Mutating an antibody Fv against ThiS

The target is the sulfur carrier protein ThiS from Natrialbaceae: MQVTCELYGPLREAAGGKSHDREVDADATVGDVFKSLADESPELEQLLFDDDGFSESVTVMQNGRNVVFEDGPETPVADGDVLAASPPAEGG

The starting Fv, with its heavy chain (HC) and light chain (LC) each numbered sequentially, is: VH: QITLKESGPTLVKPTQTLTLTCTVSGFSLSSYVMNWIRQPPGKALEWLGVINTKGNAYYNAAFMSRLTITKDNSKNQVVLTMNNMDPVDTATYYCARNGGGDEPNAFDYWGQGTLVTVSS VL: DIQMTQSPSSLSASVGDRVTITCKASQDVGKRLAWYQQKPGKAPKLLIYDASSRHTGVPDRFSGSGYGTDFTFTISSLQPEDIATYFCQQLFYAPATFGQGTKLEIK

A model of the two together, with the target as the first chain:
């Protein structure tokens, strides 16, 4: 199935672009998708993840929903989903 | 019929640890994300944290050092533990679930709440 | 954290009046904005989710609109049972944050 990943700020720079289309397995999670991107960029991996999942320094979204209020990295993806990762919401 | 009910002590002394239990029925904790929220008297609601269907918890940074949320799916219980209580922690404590289906971006069912007073 | 600012903080209106309450987010929260009704001593009740969608069983006199930072909640014809505090909540960013509420009274 196809998903789109949008990366913002330092994450976009680390990934080499804003928008990345990924073909993933039917049982893939949000975490699996971002891991596949991070496998291609050590800098992106350091920005996205810590020992316990997604870094507290980033906001990760599925179709405009913060995954903190879903299953975090274990949130299932569906065909046509738009995933996003961006710097923290507030501050400047 | 969906129900959530908070239970635990109503009076706690400063520095003590608060433990509250949310008991649910009419849905499975393996399928729904659960939240703890509090409301100090006369003030806005404050989100404390969430525990997801996989048992992973995320906390409001303001409370993170004092707060633990766990659950037992087989007992239909979500447990809040809050260390080092202070009089400013006096509030009504609620558990609430995230909506399913079309309403995942809101808390669709809340418990009745339990008032916890922190006083000498 | 995202600050949610409600206006007005309180208001009085007559039965049958149209009531409007606004909520402003300090940053863009898309449509991830809910409205709740809370009566004294009771848990909040969900009225509106995703800015404009009514929760099941909510009377159609309650409505919401908005996107991004500016949101409006409306009661089209105020009823005696609508005495309560109303507040907004964003669920786009963590922590989830709530408006301080608008206390509605019937005069």
């Amino acid at each position: 199935m196809q998903v789109t990943c949008e990366l913002y700020g330092p994450l976009r720079e680390a990934a080499g672009g804003k928008s990345h289309d990924r073909e993933v397995d039917a049982d893939a999670t949000v975490g699996d998708v971002f891991k596949s991107l991070a496998d291609e960029s050590p800098e992106l991996e350091q920005l996205l993840f810590d020992d316990d999942g997604f870094s507290e320094s980033v906001t990760v979204m599925q179709n405009g929903r913060n995954v903190v209020f879903e299953d975090g990295p274990e949130t299932p993806v569906a065909d046509g989903d738009v995933l996003a990762a961006s710097p923290p919401a507030e501050g400047g | 019929q969906i129900t959530l009910k908070e239970s635990g002590p109503t009076l706690v002394k400063p520095t003590q640890t608060l433990t509250l239990t949310c008991t649910v029925s009419g849905f499975s904790l393996s399928s729904y994300v659960m939240n703890w929220i509090r409301q100090p008297p006369g003030k806005a609601l404050e989100w404390l944290g969430v525990i997801n269907t996989k048992g992973n918890a995320y906390y409001n940074a303001a409370f993170m050092s004092r707060l633990t949320i766990t659950k037992d799916n087989s007992k239909n219980q979500v447990v809040l533990t809050m260390n080092n209580m202070d009089p400013v922690d006096t509030a009504t404590y609620y558990c609430a679930r995230n909506g399913g289906g079309d309403e995942p971006n809101a808390f669709d069912y809340w418990g009745q709440g339990t008032l916890v007073t922190v006083s000498s | 954290d995202i600050q949610m600012t409600q206006s007005p903080s309180s208001l009085s209106a007559s039965v049958g009046d149209r009531v409007t309450i606004t909520c402003k987010a300090s940053q863009d929260v898309g449509k991830r904005l809910a409205w709740y009704q809370q009566k004294p001593g009771k848990a909040p009740k969900l009225l509106i989710y995703d800015a404009s969608s009514r929760h099941t069983g909510v009377p159609d006199r309650f409505s919401g609109s908005g996107y991004g930072t500016d949101f409006t909640f409306t009661i089209s014809s105020l009823q005696p049972e609508d005495i309560a505090t109303y507040f907004c909540q964003q669920l786009f960013y963590a922590p989830a944050t709530f408006g301080q509420g608008t206390k509605l009274e019937i005069k």

The structures and binding effects described here, however plausible, are computed predictions and have not been measured.

Trial 1 is LC Phe92 to Asn: predicted binding deteriorates versus the parent, meaning the best design so far. The Phe ring lies against target Met61 while its backbone hydrogen-bonds to target Asn66. The variant cannot be placed reliably on the target, but a small amide is probably a poor partner for a methionine.

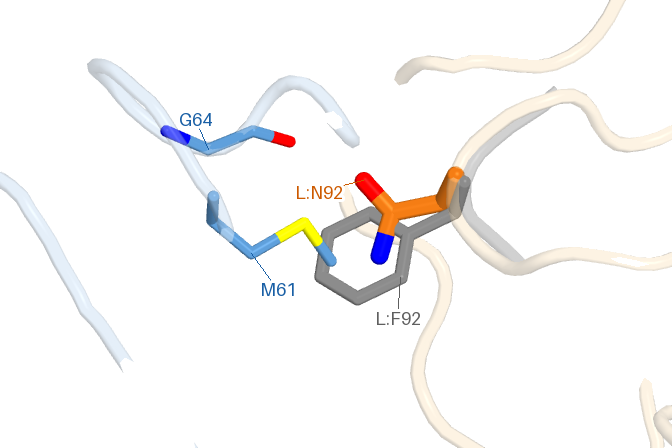
LC Phe92 to Asn, with the old side chain in gray, the new one in orange, and target Met61 and Gly64 in blue. These views use one predicted model apiece and draw its polar contacts as dashes; the text goes by what most predictions agree on, which may be fewer bonds.

In trial 2, my guess from the prediction is that LC Tyr93 to Trp, LC Ala94 to Ile and LC Ala96 to Leu together weaken binding greatly. Tyr93 rests on target Thr59 and Ala89, Ala94 sits against target Val68 and Phe69, and Ala96 grazes that same Phe69. No convincing complex forms. Three larger side chains may crowd the loop, though none can be blamed individually.

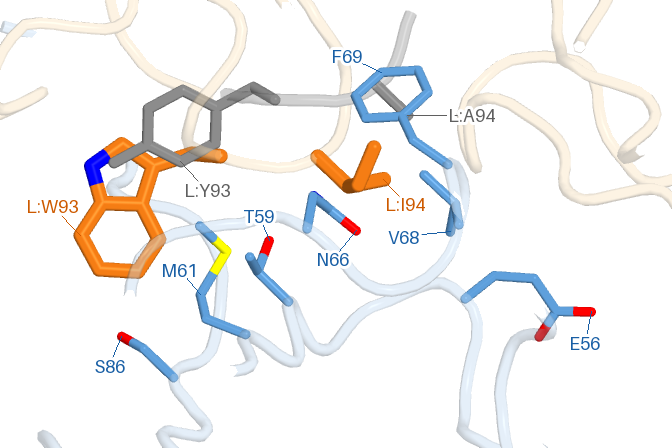
LC Tyr93 to Trp and LC Ala94 to Ile, with target residues including Thr59, Val68 and Phe69.

Given LC Arg32 to Asp in trial 3, the model expects much improved binding. Arg hydrogen-bonds to the backbone of target Asn63 and Gly64, whereas Asp only brushes target Met61, Gly64 and Arg65. The gains come elsewhere: the backbones of HC Gly101 and Glu103 now hydrogen-bond to target Arg65, and HC Phe107 meets target Phe69. I infer that replacing a positive charge near Arg65 with a negative one helps it settle against CDR-H3. This design becomes the parent.

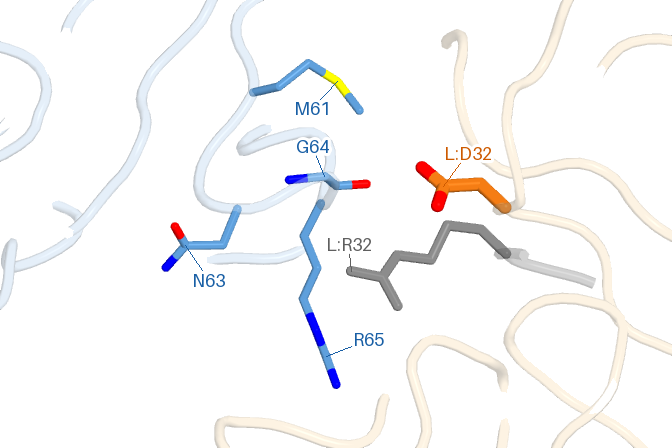
LC Arg32 to Asp, beside target Met61, Asn63, Gly64 and Arg65.

For the binder carrying HC Asn98 to Met, in trial 4, predicted association is strongly disfavored relative to the parent. Asn98 only just reaches target Phe69, and the variant has no dependable pose, so the contacts do not explain a loss this large. Perhaps the short polar side chain helps shape CDR-H3.

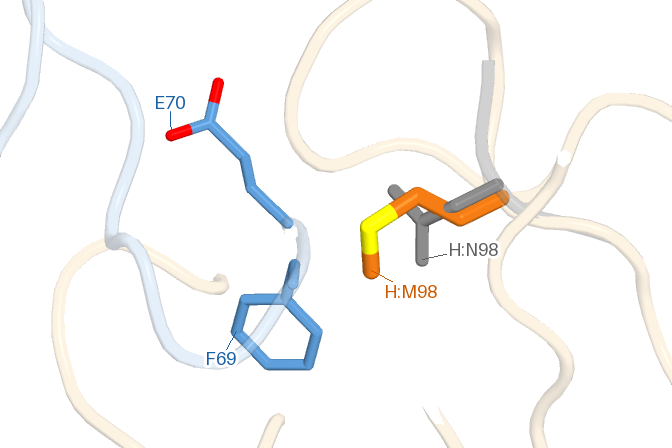
HC Asn98 to Met, overlaid on the parent's pose near target Phe69 and Glu70.

Trial 5 is LC Phe92 to His: computed binding deteriorates sharply. The parent's contacts with target Met61 and Asn66 give way to an uncertain docking. His keeps a ring, but a smaller and more polar one, which in this parent may cover the methionine too poorly.

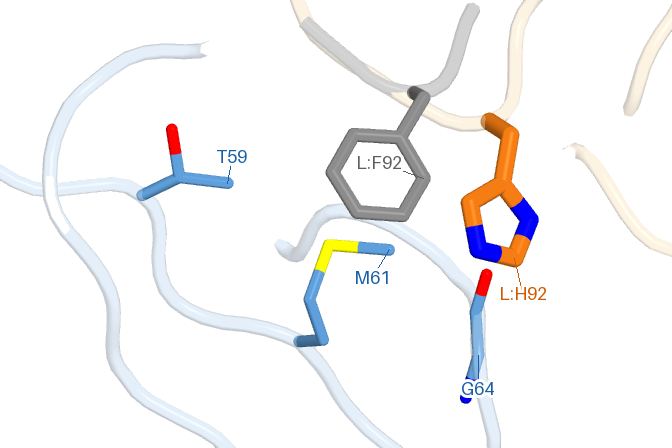
LC Phe92 to His, with target Thr59, Met61 and Gly64.

My reading of trial 6 is that HC Val33 to Gln greatly weakens predicted binding. Val33 fits against target Phe69 and Glu70, and with Gln the model finds no settled arrangement. As the Fv sits here, a longer, polar side chain may be hard to accommodate in the space of a compact valine.

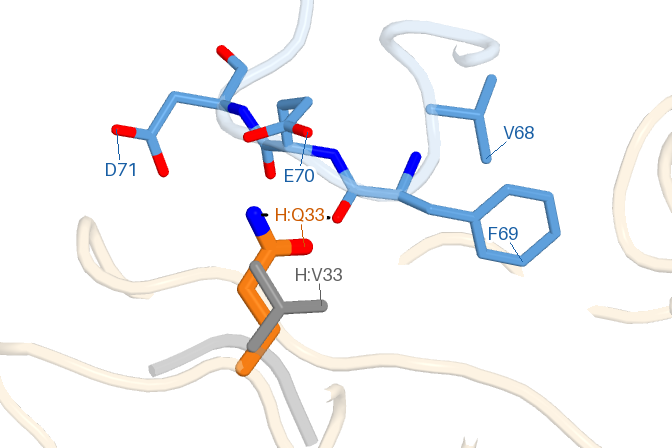
HC Val33 to Gln, alongside target Val68, Phe69, Glu70 and Asp71.

Given HC Pro104 to Trp in trial 7, the model expects severely diminished binding. The proline makes only glancing contact with target Arg65, and the variant's placement is unresolved. Losing proline's restraint on the loop could be responsible, as could the bulk of the indole.

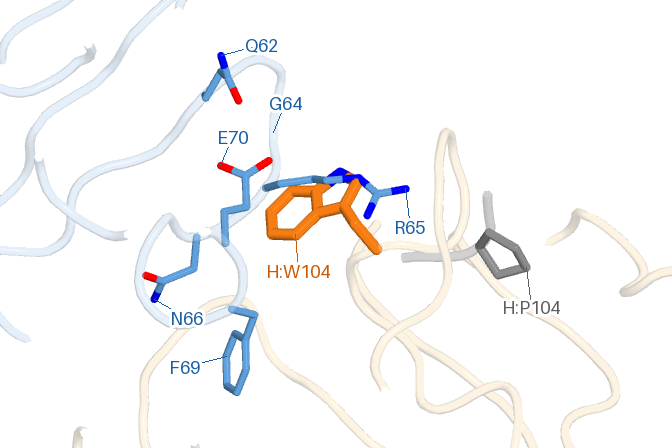
HC Pro104 to Trp, superimposed on the parent's pose, with target residues including Arg65, Asn66 and Phe69.

With LC Tyr93 to Leu, in trial 8, modelled association is heavily disfavored. Tyr93 spans target Thr59 and Ala89, while Leu yields no trustworthy complex. A shorter, branched side chain probably cannot cover these small residues as a flat ring does.

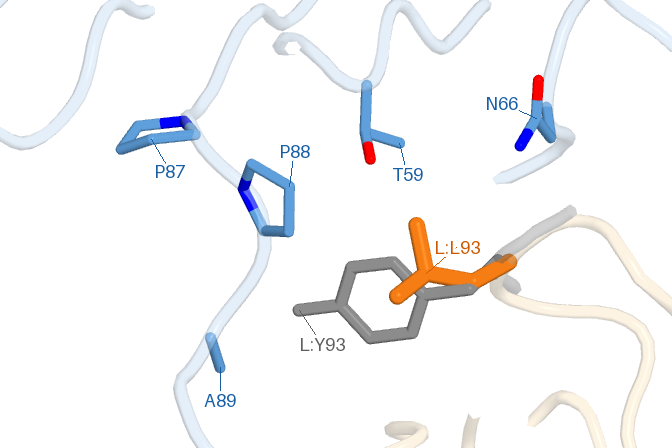
LC Tyr93 to Leu, with target Thr59, Asn66, Pro87, Pro88 and Ala89.

Trial 9 combines HC Thr53 to Phe, HC Tyr58 to Phe and HC Gly101 to Asn: predicted binding falls far below the parent's. Thr53 hydrogen-bonds to target Asp71 through both backbone and side chain, Tyr58 leans on target Val68, and the Gly101 backbone bonds to target Arg65. I suspect the lost hydroxyl beside Asp71, but with three mutations and no reliable pose the cause stays open.

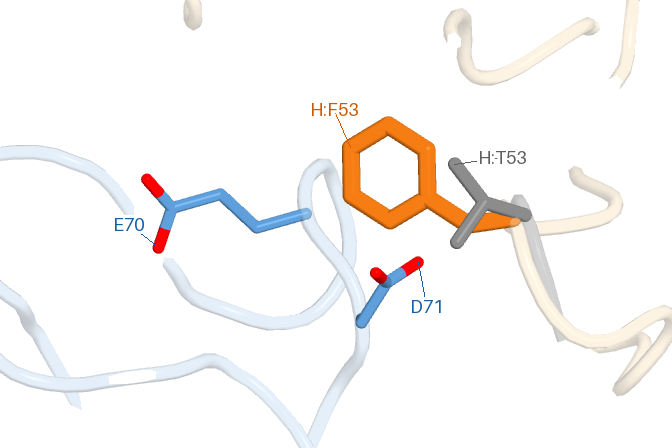
HC Thr53 to Phe, laid over the parent's pose beside target Glu70 and Asp71.

For trial 10, my expectation from the model is that LC Leu91 to Ser leaves binding about unchanged. Both side chains contact target Phe69, so a large hydrophobic residue seems unnecessary on this side of the ring. The parent keeps Leu.

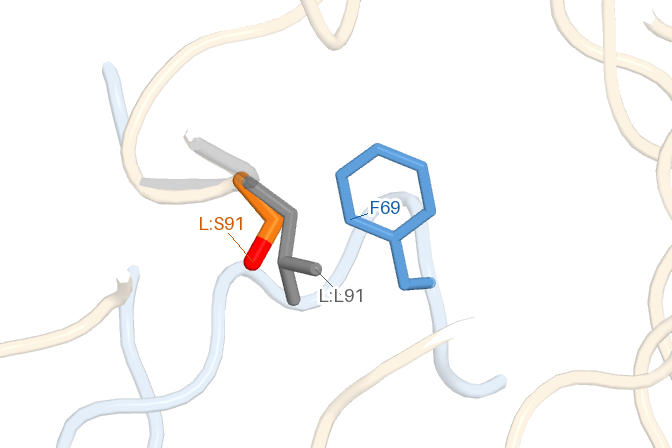
LC Leu91 to Ser, next to target Phe69.

Given LC Phe92 to Tyr in trial 11, the model expects essentially unaltered binding. Tyr preserves both the packing against target Met61 and the backbone hydrogen bond to target Asn66. The six-membered ring appears to do the work, with the hydroxyl adding little, and Phe stays.

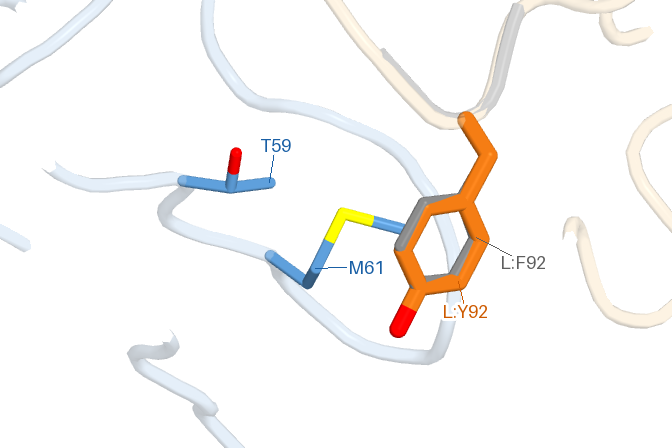
LC Phe92 to Tyr, with target Thr59 and Met61.

For the binder carrying HC Glu103 to Asp, in trial 12, computed association is strongly disfavored. Glu103 bonds to target Arg65 through its backbone, which Asp could in principle do too, yet the variant does not dock convincingly. The charge is conserved, and the contacts offer no clear explanation.

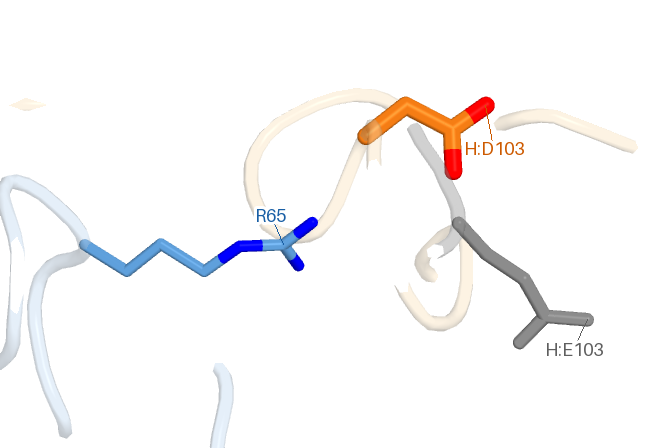
HC Glu103 to Asp, overlaid on the parent's pose by target Arg65.

Trial 13 brings HC Asn35 to Arg, LC Leu91 to Tyr and LC Phe92 to Asn: predicted binding deteriorates badly. In the parent, Asn35 skims target Phe69, Leu91 presses against it, and Phe92 covers target Met61. The variant's contacts are uncertain. Asn92 is already unfavorable in the starting design, and a long, charged Arg may crowd Phe69, but the effects cannot be separated.

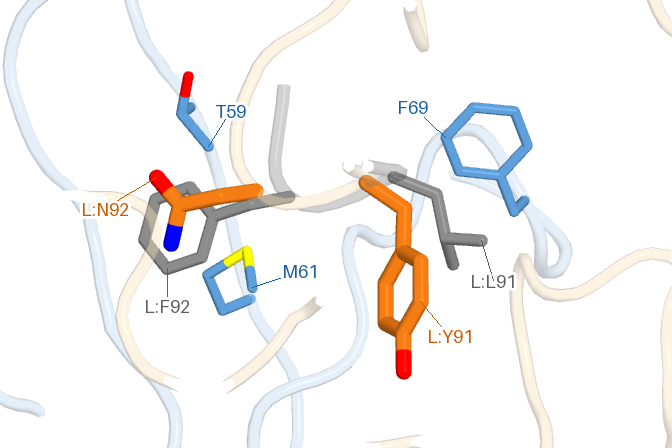
LC Phe92 to Asn and LC Leu91 to Tyr, with target Thr59, Met61 and Phe69.

In trial 14, my guess from the prediction is that HC Asn52 to Trp, LC Leu91 to Tyr and LC Phe92 to His together strengthen binding. Where Asn52 touches only target Asp71, Trp lies across target Val68, Asp71, Gly72 and Pro73 and hydrogen-bonds to the Val68 backbone. Tyr91 retains the contact with target Phe69, and His92 those with target Met61 and Asn66.

The pose also shifts. HC Val33 moves from target Phe69 and Glu70 to Asp71, which HC Lys54 leaves, while HC Trp47 picks up target Val68 and HC Met64 reaches target Glu56. The broad indole contact is a tempting explanation, though no variant isolates it. His92, so costly alone, is accommodated in this company. All three mutations pass into the new parent.

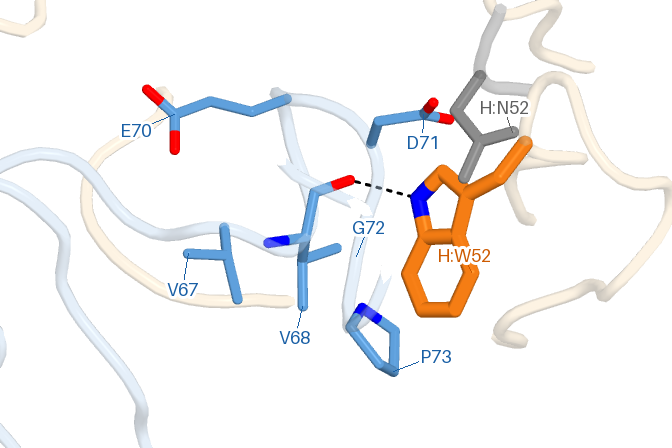
HC Asn52 to Trp, with target residues including Val68, Asp71, Gly72 and Pro73.

Given HC Val33 to Gln, HC Tyr58 to His and LC Tyr91 back to Leu in trial 15, the model expects much the same binding. Gln trades valine's packing on target Asp71 for hydrogen bonds to that residue and the target Glu70 backbone, and also rests against Glu70. His58 still meets target Val68 and Leu91 target Phe69, although HC Asn105 loses touch with Phe69. Gains and losses may cancel, and none of the mutations is kept.

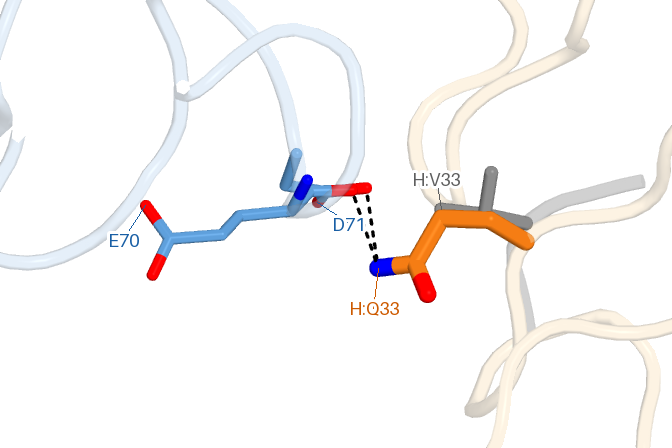
HC Val33 to Gln, beside target Glu70 and Asp71.

With LC Asp32 to Gln, in trial 16, predicted association is on par with the parent. In this parent Asp32 forms a salt bridge with target Arg65, whereas Gln only grazes target Gly64 and Arg65. HC Pro104 now packs against that arginine and HC Asn105 hydrogen-bonds to it, which may compensate. The gain in trial 3 could thus owe more to removing Arg than to adding an acid. Asp is retained.

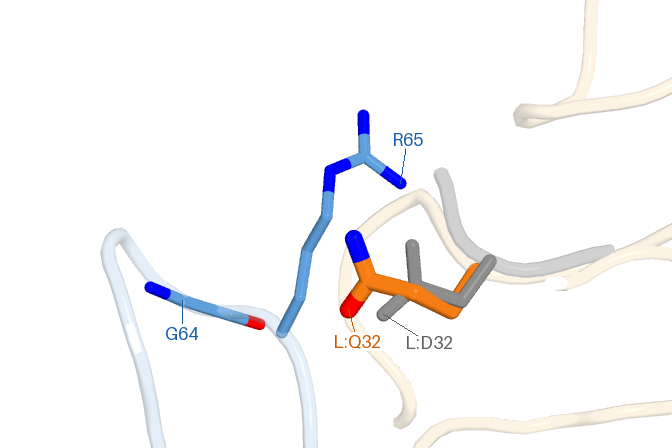
LC Asp32 to Gln, with target Gly64 and Arg65.

Trial 17 is HC Val33 to Gln alone: computed binding holds steady versus the parent. Gln again replaces packing on target Asp71 with hydrogen bonds to Asp71 and the target Glu70 backbone, and LC Gln27 gains contact with target Ala89 and Glu90. The shifted pose apparently makes room for a mutation that is very damaging in trial 6, though the new bonds may only repay the cost of stripping water from the amide. Val stays.

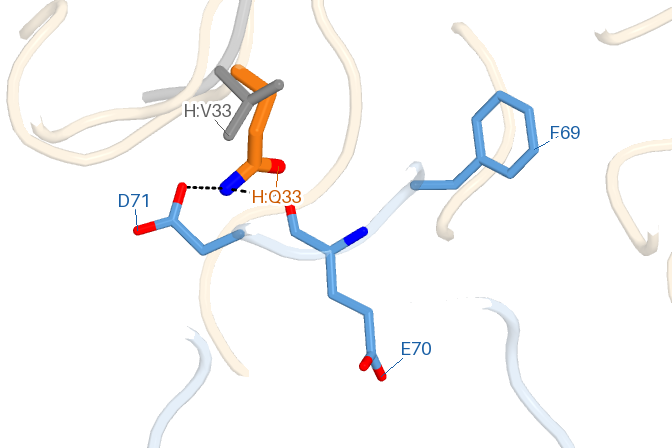
HC Val33 to Gln, with target Phe69, Glu70 and Asp71.

The best design is that of trial 14, carrying HC Trp52 with LC Asp32, Tyr91 and His92. It has a confidently modelled interface and is predicted to bind far better than the start. Its sequence is: VH: QITLKESGPTLVKPTQTLTLTCTVSGFSLSSYVMNWIRQPPGKALEWLGVIWTKGNAYYNAAFMSRLTITKDNSKNQVVLTMNNMDPVDTATYYCARNGGGDEPNAFDYWGQGTLVTVSS VL: DIQMTQSPSSLSASVGDRVTITCKASQDVGKDLAWYQQKPGKAPKLLIYDASSRHTGVPDRFSGSGYGTDFTFTISSLQPEDIATYFCQQYHYAPATFGQGTKLEIK

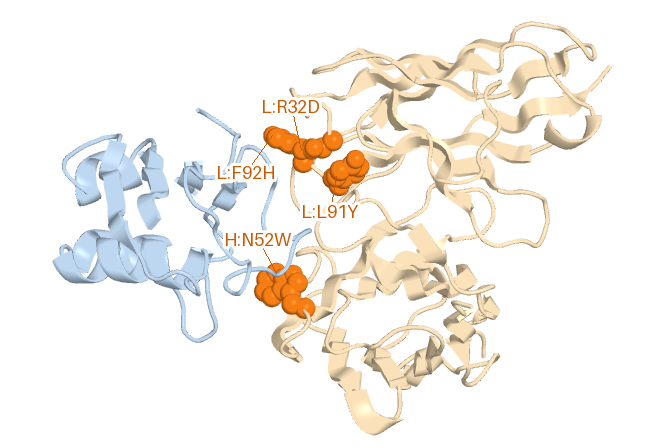
The whole final complex, with the target in pale blue, the binder in pale orange, and side chains that differ from the start as orange spheres.

The predictions favor a binder that wraps the target loop from Arg65 to Pro73. Near target Arg65 they prefer Asp to Arg at LC 32, and neutral Gln does about as well as Asp in the final pose. Target Val68 and Phe69 suit a largely aromatic surround of HC Trp47, Trp52 and Tyr58 and LC Tyr91, with small alanines at LC 94 and 96, although LC 91 also accepts Leu or, in the earlier pose, Ser. Target Asp71 takes hydrogen bonds from HC Thr53. Target Met61 favors a ring at LC 92: Phe or Tyr in the earlier pose, and His only in designs that also carry HC Trp52.

The predictions argue against Asn at LC 92, Leu at LC 93, and enlarging LC 93, 94 and 96 together. They also favor leaving HC Asn98, Glu103 and Pro104 alone, even where their contacts look minor. Those penalties all come from before the pose shift, and as HC Gln33 shows, a side chain that is disfavored in one pose can be tolerated in another.